# Editing a minibinder against a bacterial class I SAM-dependent methyltransferase

The target was a bacterial class I SAM-dependent methyltransferase.

Target sequence: MSSASSSRGAYVFVARKGRSVAGRLGVLRRLEAADGRLARHTRTLFAIHDVDDLAALDVPWWVYGAAERVERFLRERGGRARVFEYGSGASTLWLASRAGEVHSVEHHPAFADLMADRVSGLPRVSLRQVPAQPATDGRPATPSRRHGHRGLDFTEYVRAIDTVPGEFDLIVVDGRAREQCLAHSAGRLAADGLLVFDNSNRRRYDAALRHCGLHVERIRGAAPCLPYPTETALLTRLPGSGDERAPG

Starting binder: DDEERFRRFLGKLFDFLFDPSLSSFSVTHEDDTVDFTKNDDGTLELFFTIKDDDGDIFVQTWELPIGNESEIELAFFYIYASIEFLLFFR

Backbone model:
């Protein structure tokens, strides 16, 4: 009476236990015994239940292919890259061990407090909380369509890069107001720099990506902790285009 | 209610994966849908229709091998995690 009978018993156990601790541990044991990309990816989906498990993943939440490209980019710079990041999280921790300085901005107060604890022992990371502001006339200059953000103005968030002088080797656009963050920060990218734009497969971003003056490479695939394929765009300066942009 | 819905889903998913007479299955929660289709070549196609936090609707597909018991087990765990995400973590 076969391994098929044993496998069916395991499926029934997990189905009957639902989301219980015992059921989750049983699934994780089987996933740890399996090999391959799908098993590793599936394990990341279970890590979302616990902040400590999330931290232990040591991966950014970008498409795996894009993350590999960014890791190579950072390694080529000897771990000394200057990074500006819109939107803190797993990527902030991942960058901290791979870059020379990481300037990260976070709009959400409670999440910024959580992240401040996580980065407090990391001297290369400067985390700044920059919440959205109520619009004085109900018409924010930099709005967000996200649920719960109606009437909030992200202009200070978009402009947070202005407080850090110089160019950046890596810019990460992975927070709120991504169209505006891209447009505002593109001129701060070093000549050989790289910009990461996550979730580039949303139609709302098409115009911003098309008109930003950078070369856009879209990388589709799986990303940690996300059950469906997505897209991360990698953007670079065009040859000879550094001073050809229209004056502001 | 979402816990009870999830448990019923797991039961239906298990029956779907192991019953060769069932070729398709669908799960909808709020604005999100996942359609499952078994192909003749031993693969399972997942068709995600998702409304993101900004209100944009986008479609993604994923294909999983289900040609043997080990592949079916891994597909079950992946789908379990995927639907748990859609029900509880969106």

All structures and outcomes below were predicted by computation, and none was measured in an experiment.

## D56E

D56E was expected to be a stronger binder than the starting design, which had no reliable docked position. On the binder's fourth strand, E56 lay against target R202, R203 and R204, hydrogen-bonded to the backbone of R203 and R204, and formed a salt bridge with R204. The charge was unchanged, so the extra methylene probably supplied the reach this basic patch required. This mutant became the current lead.

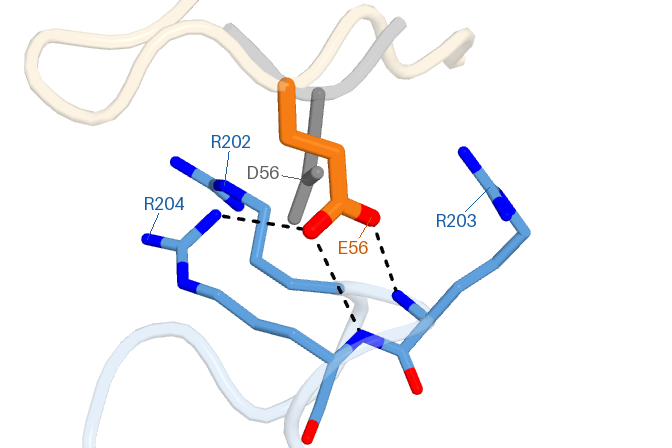
D56E beside target R202, R203 and R204, with the old side chain gray, the new one orange and target residues blue. Here and below, any dashes link polar atoms that lie close in one sampled model; some don't hold up in repeat predictions, and the text doesn't count them.

## Y78M and A81Y

Together, Y78M and A81Y were expected to give a far weaker binder. In the current lead's second helix, Y78 touched target L38, H41, L45 and P227 and hydrogen-bonded to the P227 backbone, while binder A81 sat against target L45 and F46. The mutant could no longer be placed reliably. Losing the ring at 78, crowding position 81, or both could have been responsible.

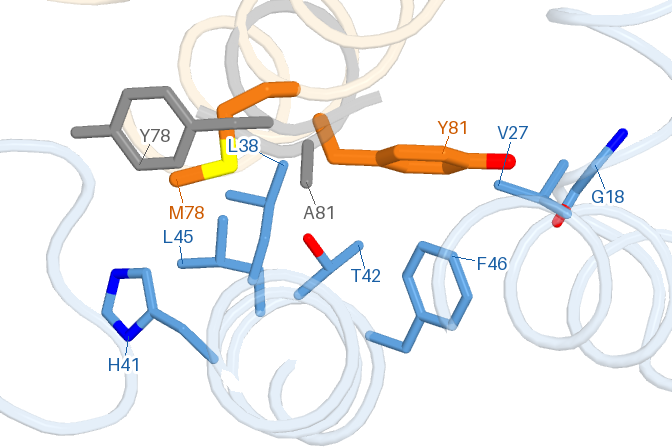
Y78M and A81Y among target L38, H41, L45 and F46.

## W62T

With W62T, the design was expected to be a stronger binder. The fourth-strand tryptophan had rested on target A222, Y228 and P229, whereas threonine hydrogen-bonded to the target's P227 backbone. Binder F77 and Y78 also gained contacts with target Y11 and T42, respectively. A small, strand-friendly residue may have let the second helix settle closer. The edit was kept.

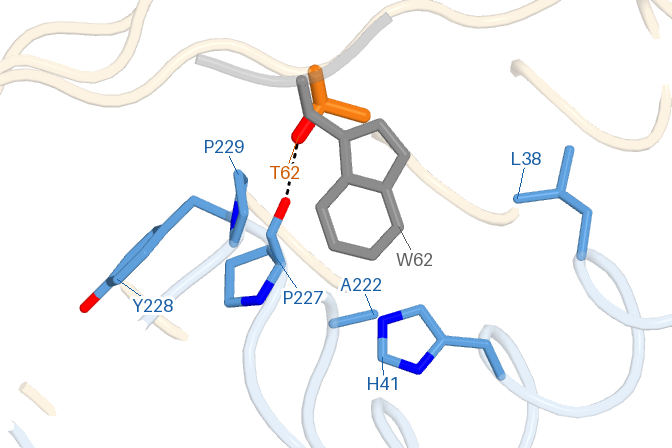
W62T near target A222, P227, Y228 and P229.

## F58I and F88N

The mutant carrying F58I and F88N was expected to be a stronger binder and became the current lead. On the fourth strand, I58 kept the contact with target R202 but lost Y228 in this model. At the end of the second helix, F88 had leaned on target R19, while N88 hydrogen-bonded to target H49, which lost its bond to binder E84. Binder Y80 now touched target R19. Neither edit could be credited alone.

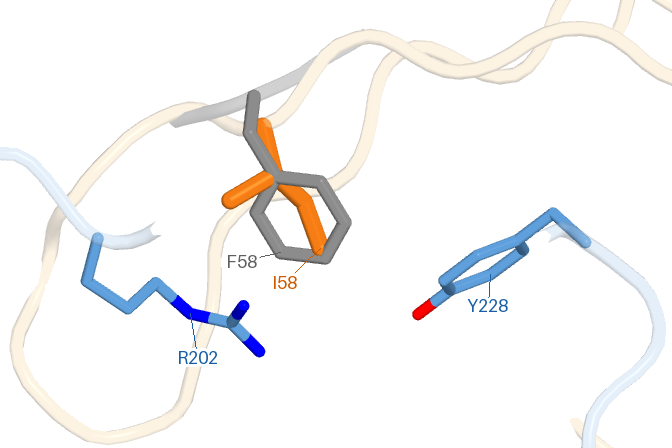
F58I beside target R202 and Y228.

## D54E, Q60E and R90Q

Combining D54E, Q60E and R90Q gave what was expected to be a stronger binder. Binder loop residue 54 kept its salt bridge to target R176, lost the one to R204, and hydrogen-bonded to S144 and the R145 backbone instead of the R146 backbone. On the fourth strand, E60 turned a hydrogen bond with target R220 into a salt bridge and added a hydrogen bond to N201. Binder residue 90 had no lasting contact in either form.

Better placement of acids among the target's arginines plausibly helped, though no edit was isolated. All three were carried forward.

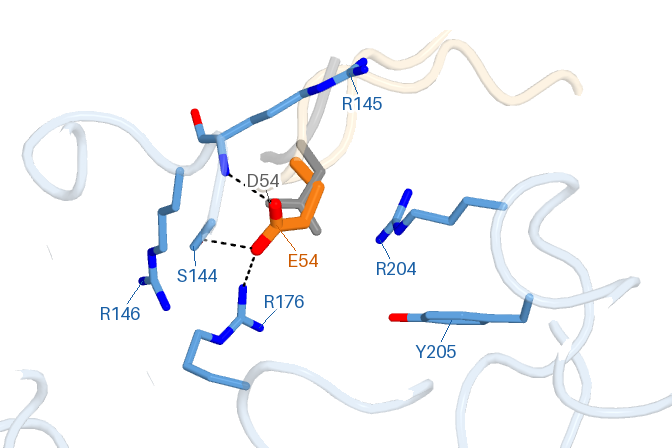
D54E among target S144, R145, R146, R176 and R204.

## G11E

G11E was expected to bind about as well as the current lead and was not kept. The first-helix glycine had only grazed target Y11, whereas glutamate formed a salt bridge with target R8. Meanwhile, binder E3 and R7 lost their hydrogen bonds to the target backbone at A15, R16 and R19. An extra charge pair at this spot apparently brought no net benefit.

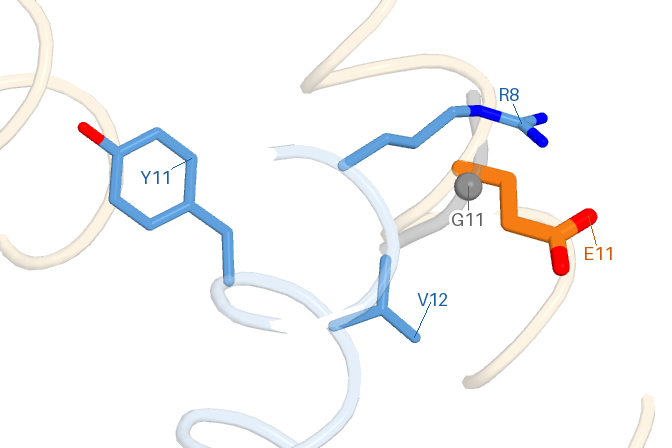
G11E near target R8, Y11 and V12.

## R7E, G11A and F14V

Expected binding hardly moved with R7E, G11A and F14V, all in the first helix. E7 exchanged backbone hydrogen bonds with target A15 and R16 for a salt bridge to R16. Binder A11 just brushed target V12, and binder V14 kept target R8 but lost Y11. Binder F18 picked up that tyrosine, perhaps compensating for the missing ring. The current lead stayed.

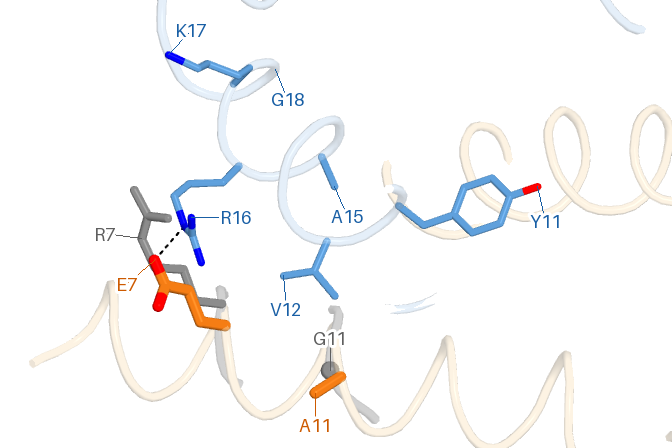
R7E and G11A alongside target Y11, V12, A15 and R16.

## E56Y and Y78V

A far weaker binder was expected from E56Y with Y78V. Binder Y56 hydrogen-bonded to target R145 but gave up the R204 salt bridge and the backbone bonds to R203 and R204. Binder V78 touched only target T42, losing L38, H41, L45 and P227, and the whole binder shifted. Valine was probably too short to fill the tyrosine's site, but the lost acid could also have contributed. Both edits were dropped.

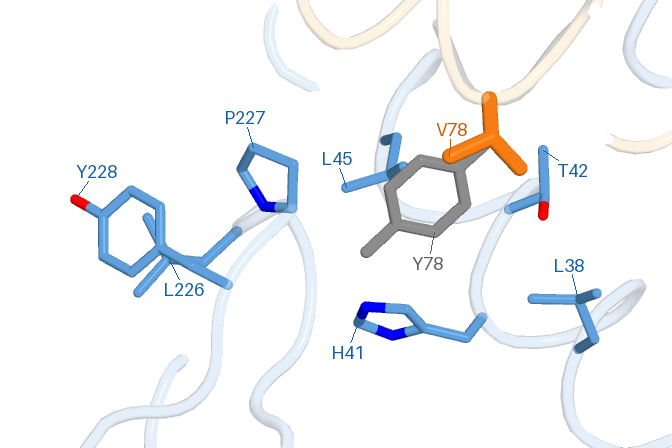
Y78V among target L38, H41, T42, L45 and P227.

## F85T

F85T was expected to be neither a stronger nor a weaker binder, and it was set aside. The second-helix phenylalanine had lain against target L226 and P227. Threonine instead touched target I48 and hydrogen-bonded to H49, while binder E84 lost its salt bridge to target R24. The new contacts may have roughly repaid the old ones.

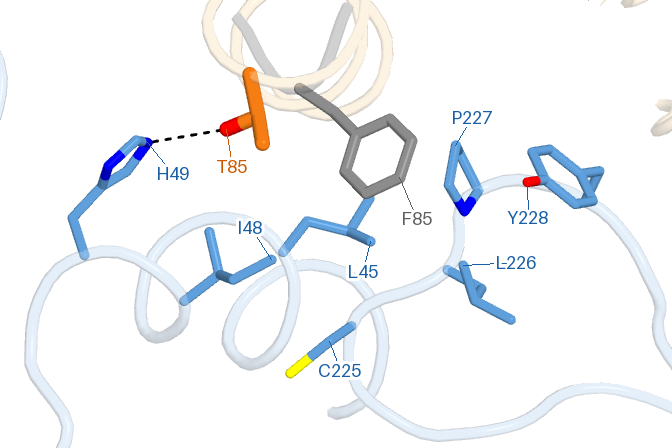
F85T near target I48, H49, L226 and P227.

## I50L and S70A

I50L with S70A left predicted binding essentially unchanged. On the third strand, leucine met target Y228 as isoleucine had, suggesting that either aliphatic shape served. Binder position 70, in the second helix, had no persistent contact before or after. Neither edit was retained.

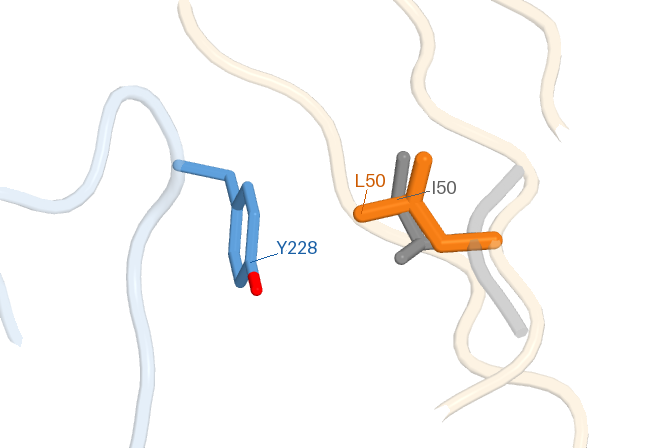
I50L beside target Y228.

## F6L, F14T and S24T

The mutant with F6L, F14T and S24T was expected to be a comparable binder to the current lead, which stayed in place. In the first helix, L6 kept target R19 but lost G18, and T14 only skimmed target R8, Y11 and V12. First-strand residue 24 remained without a stable contact. Binder F18 gained target R8 and Y11, possibly covering for the smaller side chain at 14.

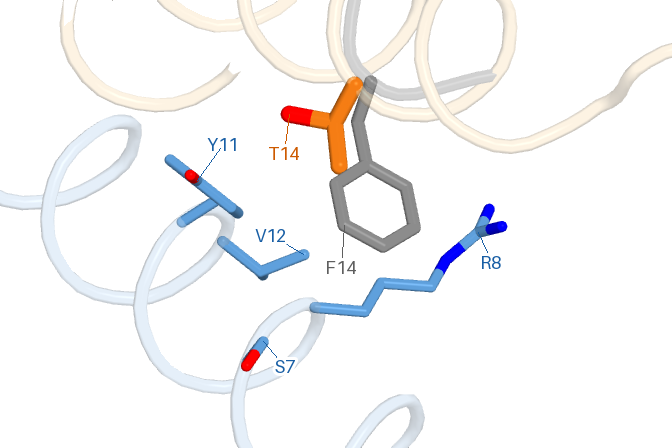
F14T near target S7, R8, Y11 and V12.

## D53Q, Y78F and E84W

D53Q, Y78F and E84W together were expected to make a weaker binder and were discarded. Binder loop residue Q53 hydrogen-bonded to target R146 but lost the salt bridge to R176. Binder F78 kept most of the tyrosine's packing but lost target H41 and, lacking the hydroxyl, the bond to the P227 backbone. Binder W84 lay against target R19 and R24 without pairing with their charges. Each edit removed a polar interaction, so any of them might have contributed.

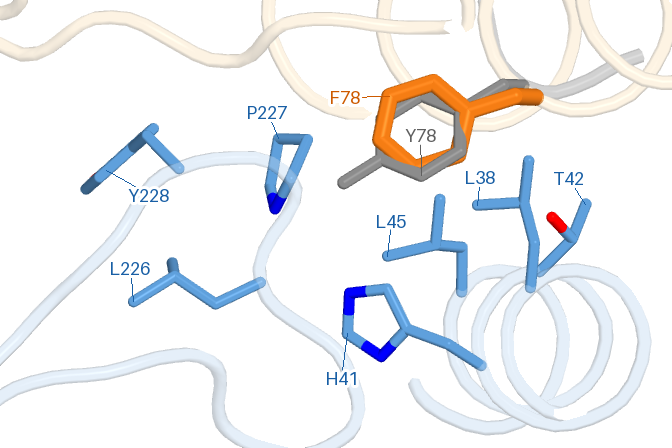
Y78F among target L38, H41, T42, L45 and P227.

## R7Q and F14M

No real change in binding was expected from R7Q and F14M. Binder Q7 touched target R16 without the arginine's backbone hydrogen bonds, while binder M14 preserved contact with target R8 and Y11 and added V12. A flexible hydrophobic chain seemed an adequate substitute for the ring. The edits were not carried forward.

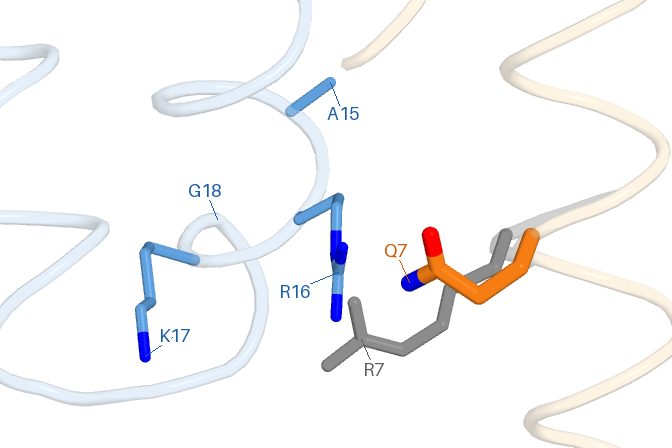
R7Q beside target A15, R16, K17 and G18.

## E56Q, E84D and F85N

With E56Q, E84D and F85N, the mutant was expected to be a weaker binder and was dropped. Binder Q56 still hydrogen-bonded to target R204 but lost the salt bridge and backbone bonds. The shorter D84 paired with target R19 but no longer R24, and N85 left target L226 and P227 for I48 and the L45 backbone. Since F85T had tolerated similar losses at binder positions 84 and 85, neutralizing E56 was a plausible cause, though an unproven one.

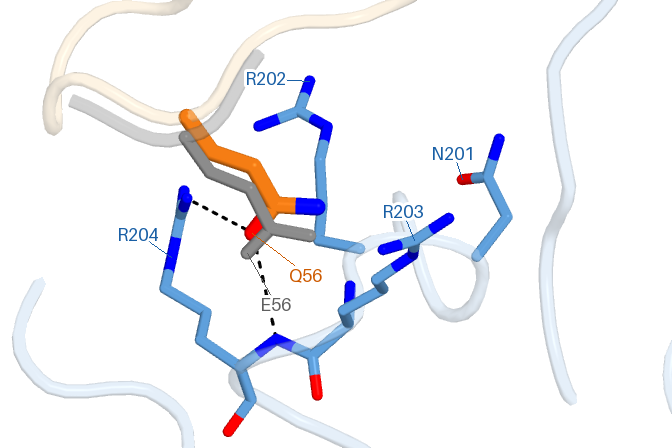
E56Q beside target N201, R202, R203 and R204.

## R7E

On its own, R7E was expected to be about as strong a binder as the current lead. Glutamate again formed a salt bridge with target R16 in place of the backbone bonds to A15 and R16, and binder L10 gained target V12 and A15. Tolerance of a full charge reversal suggested that little depended on this side chain. The edit was not adopted.

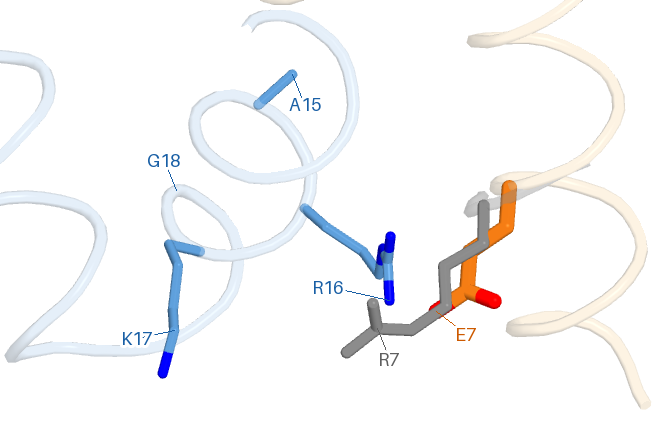
R7E near target A15, R16, K17 and G18.

## K51V

K51V made no appreciable difference to expected binding and was left out. Neither lysine nor valine held a contact with the target from this third-strand position. Binder R7 lost its bond to the target R16 backbone and binder Y80 lost target V27, changes that the local contacts did not explain.

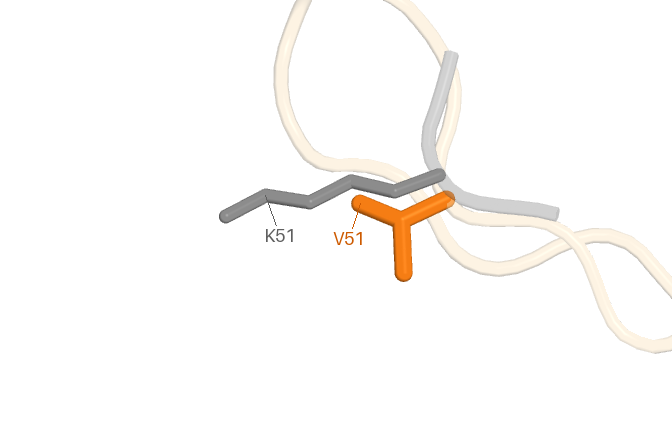
K51V, with no target residue close enough to be drawn.

## The final design and what the target wants

The best design overall carried D56E, W62T, F58I, F88N, D54E, Q60E and R90Q. It had a confidently modelled interface and was expected to be a far stronger binder than the start.

Final binder: DDEERFRRFLGKLFDFLFDPSLSSFSVTHEDDTVDFTKNDDGTLELFFTIKDDEGEIIVETTELPIGNESEIELAFFYIYASIEFLLNFQ

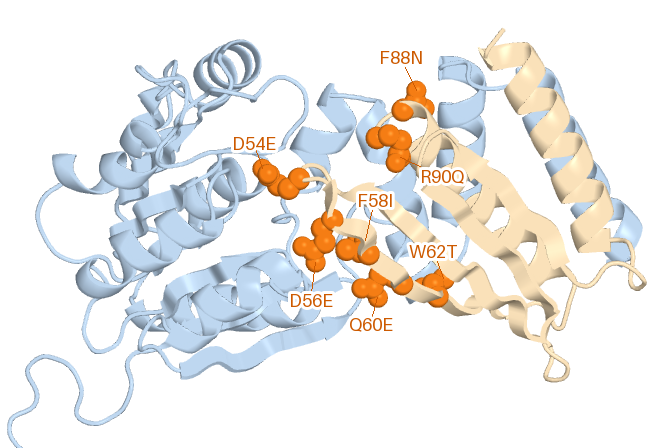
The final complex, with the target pale blue, the binder pale orange and side chains that differ from the start as orange spheres.

The predictions favored an acidic loop and strand edge facing the target's arginines. Binder D52, D53, E54, E56 and E60 paired with target R176, R202, R204 and R220. The clearest case was position 56, where glutamate beat aspartate in isolation and both mutants that removed its charge were expected to be weaker binders. Nearby, the models preferred threonine to tryptophan at binder position 62 and accepted aliphatic residues at 50 and 58.

They also favored a largely hydrophobic second helix. Binder L74, F76, F77, Y78, Y80 and A81 covered a target surface that included V14, V27, L38, L45 and F46, with binder E73 and E84 pairing with flanking arginines and N88 meeting target H49. Tyrosine at 78 offered both a ring for packing and a hydroxyl for the target P227 backbone. Every mutant replacing Y78 or E84 was predicted to bind more weakly, although each carried other edits.

The first helix touched the target but tolerated varied side chains at 6, 7, 11 and 14, and new salt bridges there brought no predicted gain. On this evidence, the predictions favored keeping long acids at binder positions 54, 56, 60 and 84, tyrosine at 78 and small residues at 62 and 81, and avoiding combinations that neutralize those acids, remove that tyrosine or add bulk beside it.